# Editing a nanobody against an ArsR-type domain

The target is an HTH arsR-type domain-containing protein from unclassified Planctomycetota.

Target sequence: MRDDEALAWGGLLRAFGHPTRLMILAELLEGTRCVNDMTELLDRPQPNVSQHLMALRKGGLVDFYREGHSRCYYLARPDLVRGLFDLLEQEARRLSETGQTSTRKREASRKVKPSGGPGP

Starting nanobody, numbered sequentially: QVKLEESGGGLVQAGRSLRLSCAASEHTSSITLMGWFRQAPGKERESVAVILTRNDSTSYADSVKGRFTISRDNAKKTLYLQMNSLKPEDTAVYYCAALPRDSGGDLSWGQGTQVTVSS

Here is the predicted structure of the unmutated complex.
């Protein structure tokens, strides 16, 4: 791995690495949100939400458009965010299954694919 | 600047479908994002659906997921909104918008088209 790759990926992972930022990203998977709506949905003060939105934007994960004097955020990399959340959900299921003898696991992939199950 | 013209609005019965179109009337610089927004009487304008022009990634408001589909035809410079299973609460003026790359976040807006859903 090159040093420039490690620096870039480290920065990306740091952008994800905060509970409030994960909550923001989860909301933005549901649609665009203006800052005031975000502060209400998360029950967080606006300066706190705005600082996290700036960190996410610096990490390339969100961007905004303006509506009046408000900034309204959207995911700049929605497939990446969905993919990370799918991976985290899959790992959480595996940990909850650790004490079982069964090797069967629920599908935790973010990708919906026709399963081997027949239509009927 | 991008000039946008919506069409396809009208009066429609609940449960039916409607397709909105938005034509760019002038060729402009690169556009980063296009979208549909709506404003119901007495309410603030809200995002309905957005599409990133780089890879056609889409995002939808919760209230329209599974019913509405945003798409575009780059060759025709046209954005579409397919609205299925319409409900009276979908009644609003629908606006097309585009985000030019160098705009500092400033959207270009169309004039709006009225969609009225009767029960």
């Amino acid at each position: 791995m090159r040093d420039d790759e490690a620096l870039a990926w480290g920065g990306l992972l740091r952008a994800f690495g905060h509970p409030t930022r994960l909550m923001i990203l989860a909301e933005l998977l549901e649609g665009t949100r203006c800052v005031n709506d975000m502060t209400e949905l998360l029950d967080r003060p606006q300066p706190n939400v705005s600082q996290h939105l700036m960190a996410l934007r610096k990490g390339g994960l969100v961007d905004f458009y303006r509506e009046g004097h408000s900034r309204c955020y959207y995911l700049a990399r929605p497939d990446l965010v969905r993919g990370l959340f799918d991976l985290l959900e899959q790992e959480a299921r595996r940990l909850s299954e650790t004490g079982q003898t069964s090797t069967r696991k629920r599908e935790a992939s973010r990708k919906v694919k026709p399963s081997g199950g027949p239509g009927p | 600047q991008v000039k946008l013209e919506e069409s396809g609005g009208g009066l429609v019965q609940a449960g039916r479908s409607l397709r909105l179109s938005c034509a760019a009337s002038e060729h402009t610089s690169s556009i980063t994002l296009m979208g549909w927004f709506r404003q119901a009487p007495g309410k603030e304008r809200e995002s309905v659906a957005v599409i990133l022009t780089r890879n056609d990634s889409t995002s939808y408001a919760d209230s329209v997921k599974g019913r509405f589909t945003i798409s575009r035809d780059n060759a025709k410079k046209t954005l579409y909104l397919q609205m299925n299973s319409l409900k009276p609460e979908d009644t609003a003026v629908y606006y097309c918008a585009a985000l030019p790359r160098d705009s500092g976040g400033d959207l270009s807006w169309g004039q709006g088209t009225q969609v009225t859903v009767s029960s």

Every structure and outcome here is a computer prediction, with no experiment to confirm it.

Design 1. The starting nanobody is our template, and its Leu99, in CDR3, rests against target Tyr74. Suppose we introduce p.Leu99Ile: what happens to predicted binding? Prediction: it probably weakens. The model finds no convincing way to dock the variant. Isoleucine is just as greasy but branches nearer the backbone, so shape may matter here.

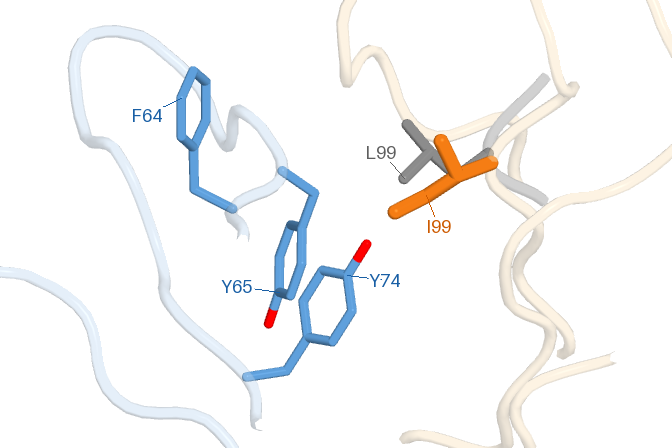
Close-up of p.Leu99Ile with target Phe64, Tyr65 and Tyr74, showing the old side chain in gray, the new in orange and target residues in blue. Each close-up shows one of several predicted models, with close polar atoms joined by dashes; the text counts only contacts that most of the models share.

Design 2. Binder Gly105, also in CDR3, forms a backbone-to-backbone hydrogen bond with target Arg66. Does p.Gly105Glu help or hurt? Prediction: it hurts. No reliable complex emerges. Pairing two backbones may leave little room for a side chain, even one whose charge complements arginine.

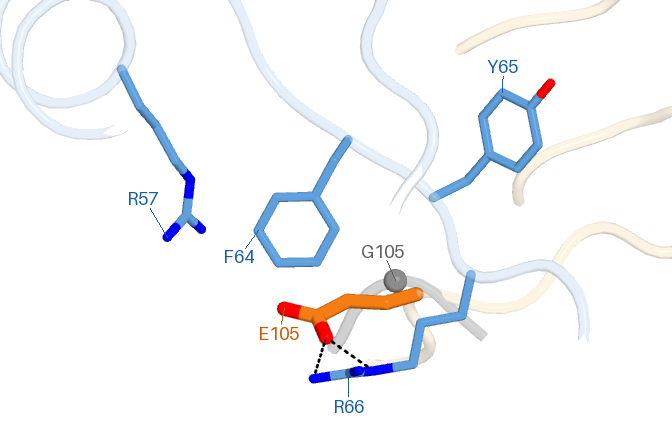
Close-up of p.Gly105Glu with target Arg57, Phe64, Tyr65 and Arg66.

Design 3. The edit p.Gly105Met puts an uncharged, flexible side chain at that same backbone link to target Arg66. Is the modelled binding tighter or looser than the template's? Prediction: looser. The placement is again uncertain, suggesting that charge alone was not glutamate's problem.

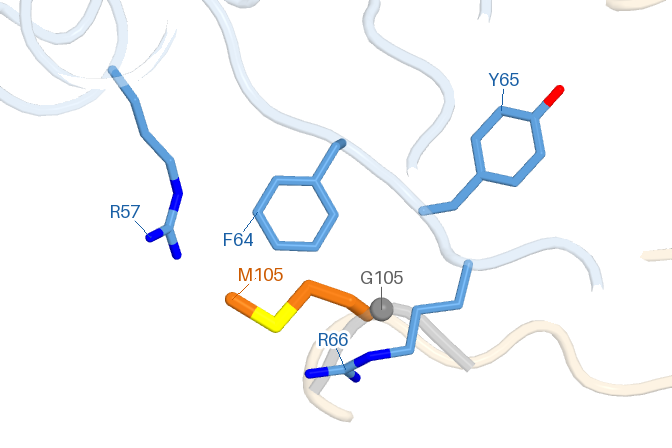
Close-up of p.Gly105Met with target Arg57, Phe64, Tyr65 and Arg66.

Design 4. Binder Leu107, in CDR3, lies against target Tyr65. What would p.Leu107His do? Prediction: binding would likely weaken. The variant has no dependable docked position. Histidine may be too polar to replace leucine against this aromatic ring.

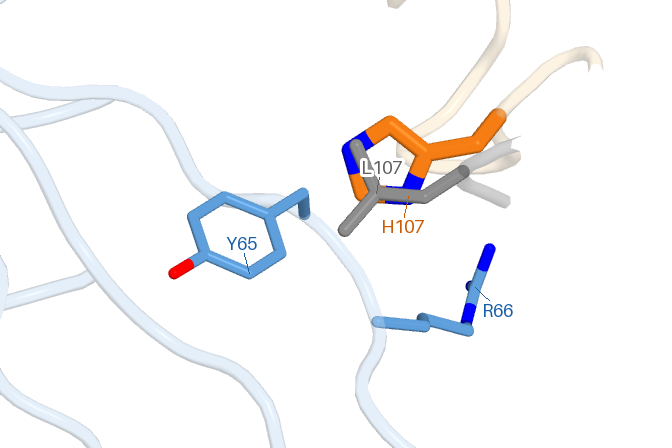
Close-up of p.Leu107His with target Tyr65 and Arg66.

Design 5. Binder Gly104, in CDR3, hydrogen-bonds to target Arg66 through its backbone. Is p.Gly104Asp a help or a hindrance? Prediction: neither, so the template stays. Aspartate keeps the bond and adds a salt bridge to Arg66. An exposed ion pair may barely repay the cost of shedding water.

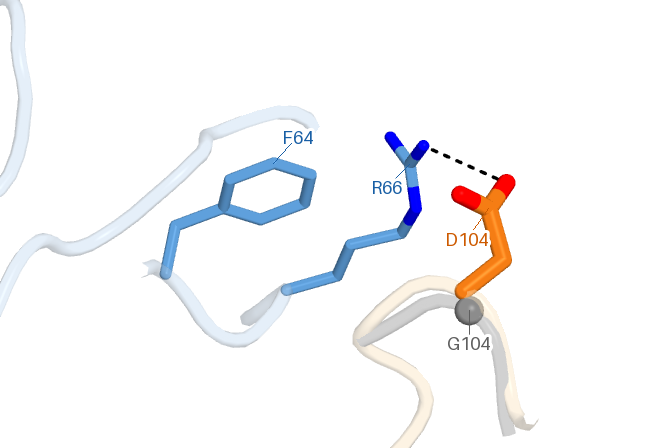
Close-up of p.Gly104Asp with target Phe64 and Arg66.

Design 6. Binder Leu33, in CDR1, touches target Tyr74. Should p.Leu33Trp bind more tightly or more loosely? Prediction: about the same, and we keep leucine. Tryptophan reaches both Tyr65 and Tyr74, and binder Asp62 now meets target Glu30, but binder Leu52 loses Tyr74. The gains and loss may cancel.

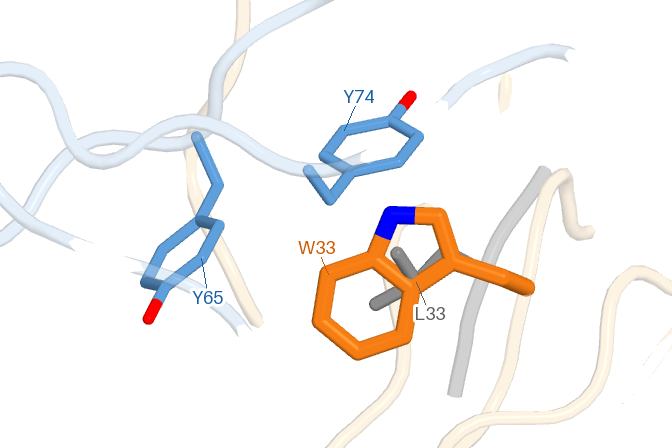
Close-up of p.Leu33Trp with target Tyr65 and Tyr74.

Design 7. Suppose p.Leu99Tyr replaces the binder leucine that leans on target Tyr74. How does binding respond? Prediction: it probably weakens. The model cannot settle on an arrangement. Aromatic rings often pair well, but this one may be too bulky for the space.

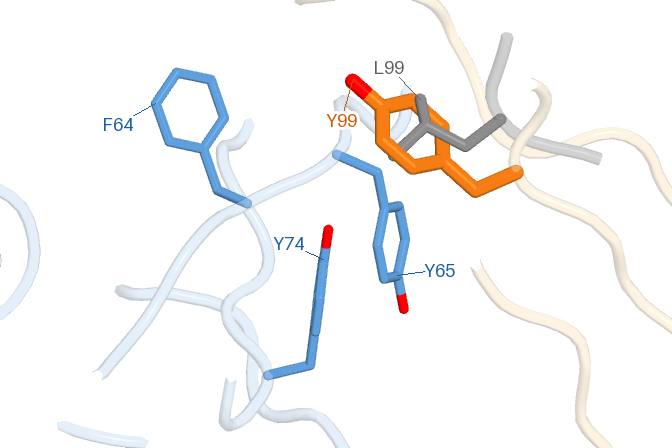
Close-up of p.Leu99Tyr with target Phe64, Tyr65 and Tyr74.

Design 8. Binder Leu52, in CDR2, contacts target Tyr74, Ala76 and Pro78, while binder Gly105 pairs with Arg66's backbone. Does p.Leu52Arg/p.Gly105Asn help or hurt? Prediction: it hurts. No trustworthy complex forms in the model. Losing the glycine could be enough, so we cannot judge the arginine separately.

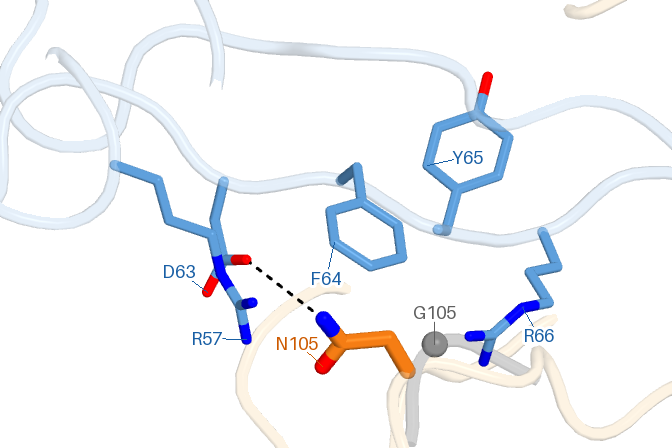
Close-up of p.Gly105Asn with target Arg57, Asp63, Phe64, Tyr65 and Arg66.

Design 9. With p.Leu99Glu, an acid replaces the binder's hydrophobic contact with target Tyr74. Is the expected grip tighter or looser? Prediction: looser. Docking becomes uncertain, plausibly because a charged group poorly replaces leucine's snug, nonpolar fit.

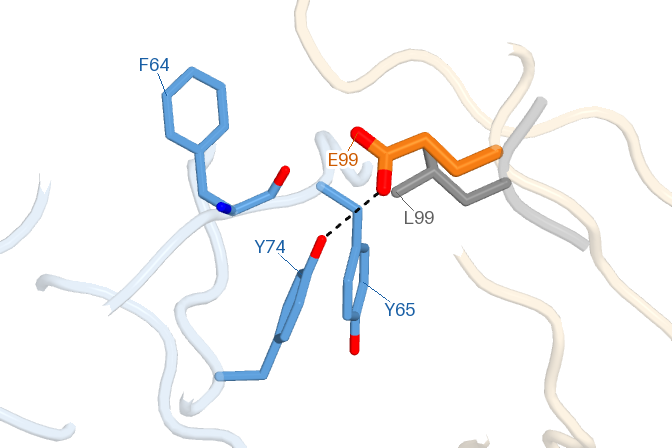
Close-up of p.Leu99Glu with target Phe64, Tyr65 and Tyr74.

Design 10. Binder Gly104 holds target Arg66 by a backbone hydrogen bond. What happens if we introduce p.Gly104Phe? Prediction: probably little change, and the template stands. The bond survives, while binder Arg54 comes near the similarly charged target Arg77. Since aspartate also fits, position 104 seems to contribute mainly through its backbone.

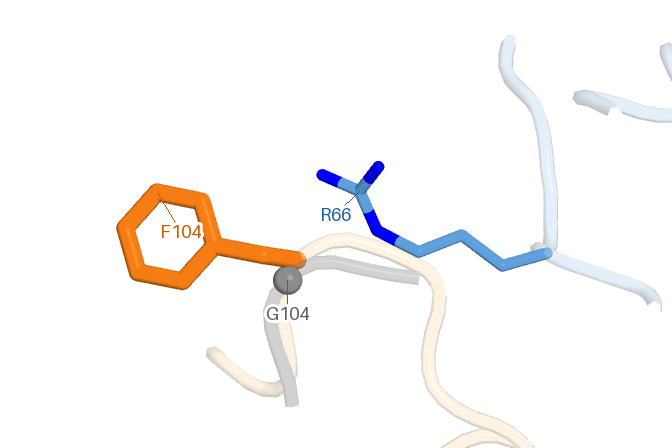
Close-up of p.Gly104Phe with target Arg66.

Design 11. Does p.Leu107Phe, at the binder's contact with target Tyr65, help or hurt? Prediction: it helps, and this becomes the template. Phenylalanine stays on Tyr65 as the nanobody shifts. Binder Ser47 gains hydrogen bonds to target Glu67, and binder Ser59 meets target Gly31. Binder Arg45 loses its salt bridge to Glu67, and binder Leu52 and Ser57 leave target Ala76 and Pro78, respectively. A broader nonpolar face may suit Tyr65, though the repositioning could matter as much.

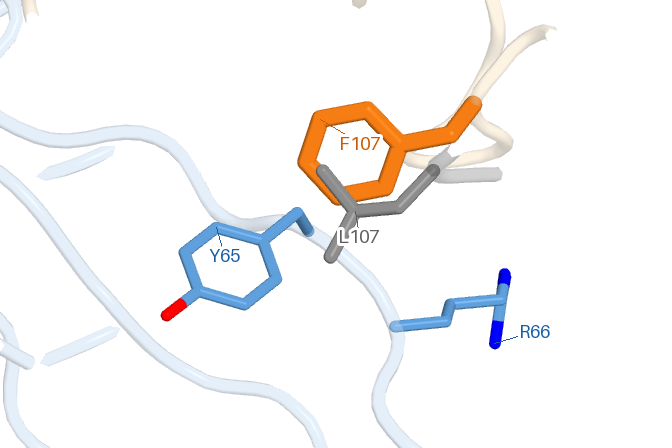
Close-up of p.Leu107Phe with target Tyr65 and Arg66.

Design 12. In CDR2, binder Val50 sits against target Thr32, and binder Thr58 grazes target Pro118 and Gly119. Is p.Val50His/p.Thr58Phe a tighter or looser binder in the model? Prediction: looser. It cannot be placed with confidence. Both side chains grow, so crowding is possible, but neither edit can be singled out.

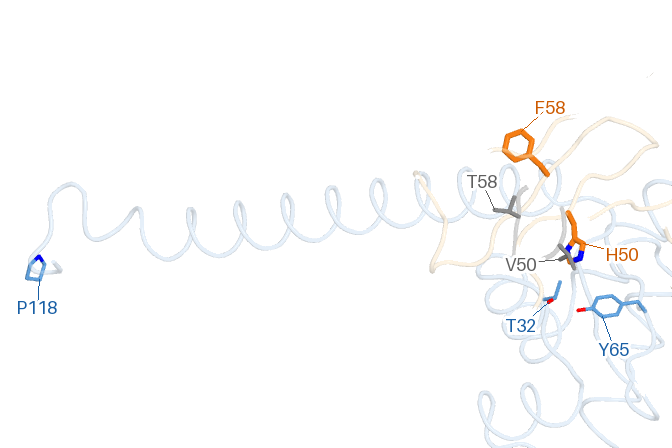
Close-up of p.Val50His/p.Thr58Phe with target Thr32, Tyr65 and Pro118.

Design 13. Binder Asp106, in CDR3, forms a salt bridge with target Arg66. Suppose we lengthen it with p.Asp106Glu: what follows? Prediction: little change in binding, so aspartate stays. The salt bridge persists, probably because flexible arginine can meet either acid.

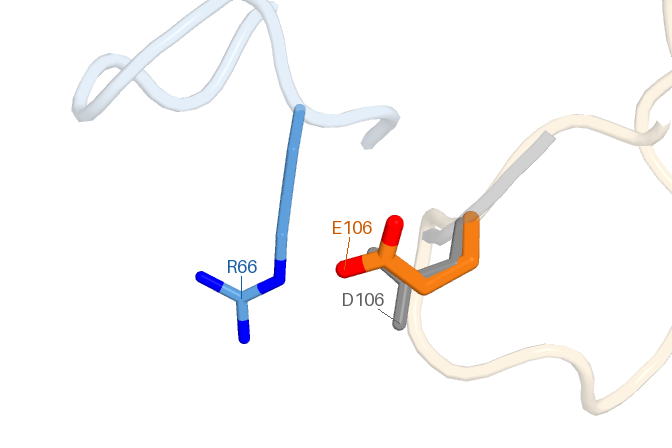
Close-up of p.Asp106Glu with target Arg66.

Design 14. Binder Gly105 still pairs with the backbone of target Arg66. Does p.Gly105Thr help or hurt this template? Prediction: it hurts. The model offers no credible docking. With every replacement here faring poorly, the loop likely needs glycine's small size or its freedom to bend.

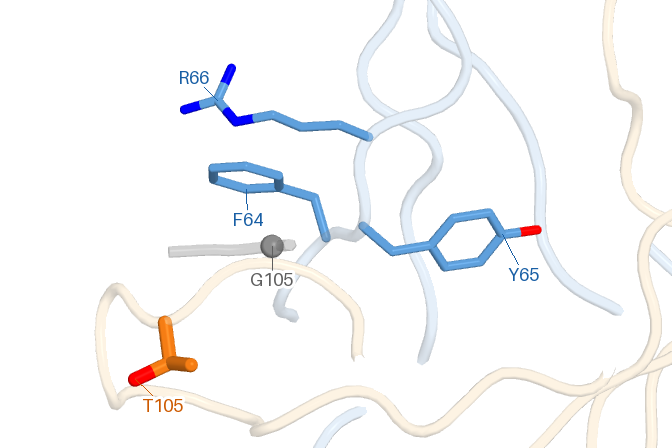
Close-up of p.Gly105Thr, overlaid on the template's pose, with target Phe64, Tyr65 and Arg66.

Design 15. Binder Arg54, in CDR2, only brushes target Ala76 and Arg77. Should p.Arg54Glu tighten or loosen binding? Prediction: tighten, and we carry the edit forward. The contacts do not explain this, as glutamate lands near another acid, target Asp79. Removing a positive charge beside Arg77 is one possible benefit.

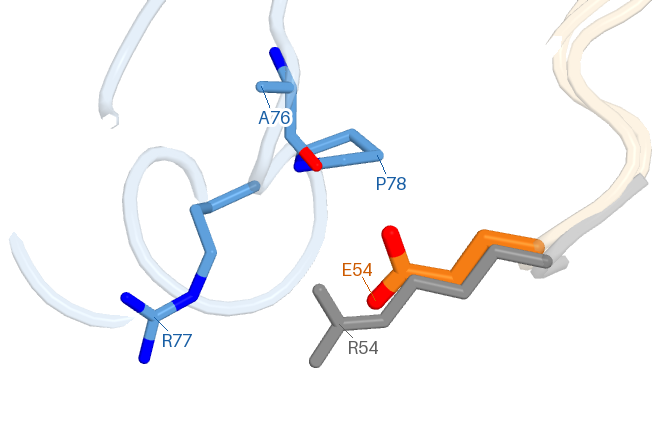
Close-up of p.Arg54Glu with target Ala76, Arg77 and Pro78.

Design 16. Binder Leu52 now touches target Tyr74 and Pro78, and binder Phe107 lies on target Tyr65. What would p.Leu52Tyr/p.Phe107Met do? Prediction: binding would likely improve greatly, giving a new template. Tyr52 nestles against target Leu75 and Pro78 and hydrogen-bonds to Leu75's backbone, while Met107 keeps the Tyr65 contact. The nanobody shifts, restoring its Arg45 salt bridge to target Glu67 but bringing its Glu44 near target Asp37. Binder Thr32 trades a hydrogen bond to Tyr74 for packing, binder Leu33 leaves Tyr65, and binder Ser47 loses its backbone bond to Glu67. Tyrosine's ring and hydroxyl may suit a nonpolar patch with exposed backbone, but the credit belongs to the pair.

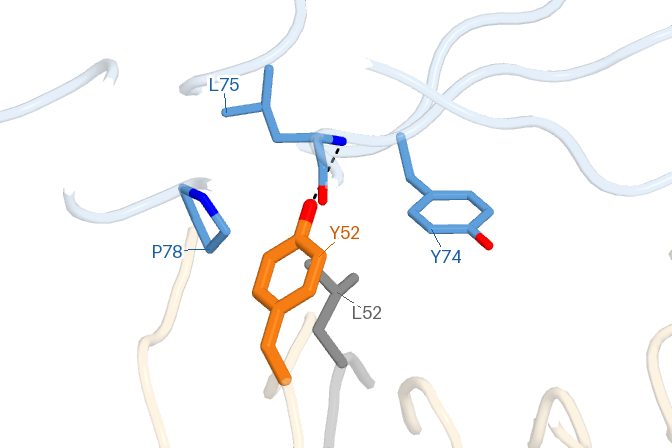
Close-up of p.Leu52Tyr with target Tyr74, Leu75 and Pro78.

Design 17. Binder Leu99 now contacts both target Tyr65 and Tyr74. Does p.Leu99Phe help or hurt? Prediction: it hurts badly. No well-defined complex is found. Phenylalanine lacks tyrosine's hydroxyl and still fares poorly, pointing to shape rather than polarity alone.

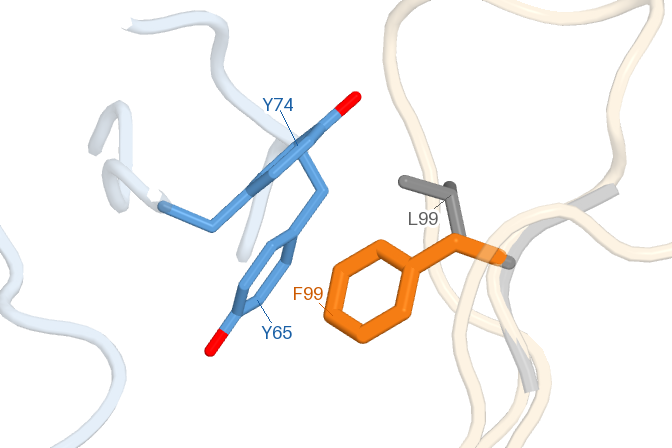
Close-up of p.Leu99Phe, overlaid on the template's pose, with target Tyr65 and Tyr74.

Design 18. The edit p.Leu99Arg places a positive charge where binder leucine meets those two target tyrosines. Is modelled binding tighter or looser? Prediction: far looser. The docking is unreliable once more. Arginine can stack on aromatic rings, but this site seems to need leucine's particular fit.

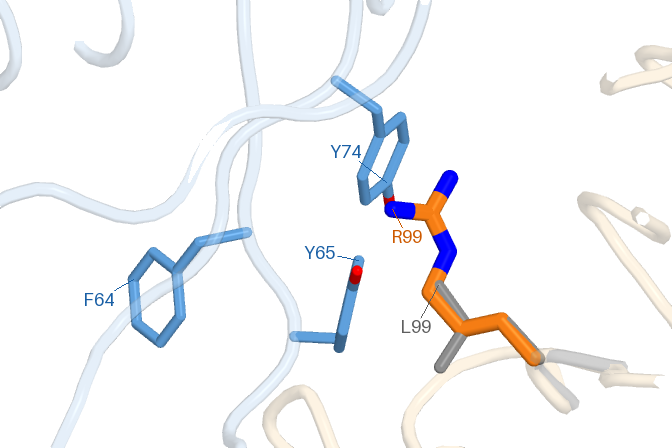
Close-up of p.Leu99Arg, overlaid on the template's pose, with target Phe64, Tyr65 and Tyr74.

The best overall is design 16, which differs from the start by p.Leu52Tyr/p.Arg54Glu/p.Leu107Met. Its predicted binding is far better than the original's, and its modelled interface carries moderate confidence.

Final sequence: QVKLEESGGGLVQAGRSLRLSCAASEHTSSITLMGWFRQAPGKERESVAVIYTENDSTSYADSVKGRFTISRDNAKKTLYLQMNSLKPEDTAVYYCAALPRDSGGDMSWGQGTQVTVSS

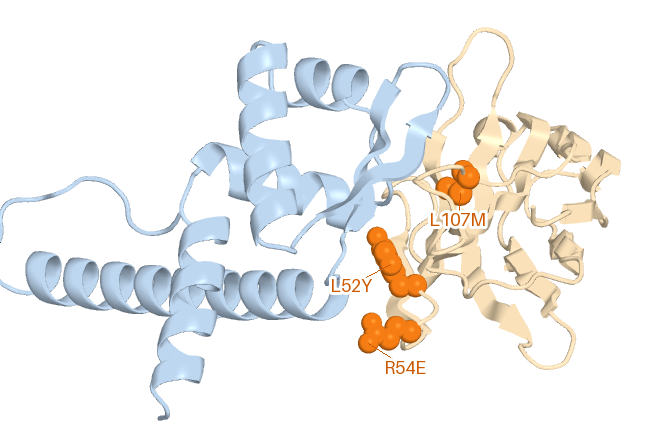
The final complex, with the target in pale blue, the binder in pale orange and side chains that differ from the start as orange spheres.

What does this target want? The predictions favor nonpolar cover for its Tyr65 and Tyr74, supplied by binder Leu33, Leu99 and a hydrophobic residue at 107: phenylalanine, or methionine alongside Tyr52. At target Arg66, they favor Gly105 for backbone pairing and either acid at binder position 106, while 104 tolerates very different side chains.

In CDR2, the favored combination has Tyr52 against target Leu75 and Pro78, with glutamate rather than arginine at 54. Small polar residues complete this edge in the final model, where binder Asn55, Ser57 and Ser59 make hydrogen bonds to target Asp79 or Arg82, although none was edited. In the framework, binder Arg45 pairs with target Glu67.

The predictions argue against replacing Leu99, even with isoleucine, adding a side chain at 105, putting histidine at 107, or combining His50 with Phe58. They also show that an extra salt bridge or a larger ring does not by itself make a better design.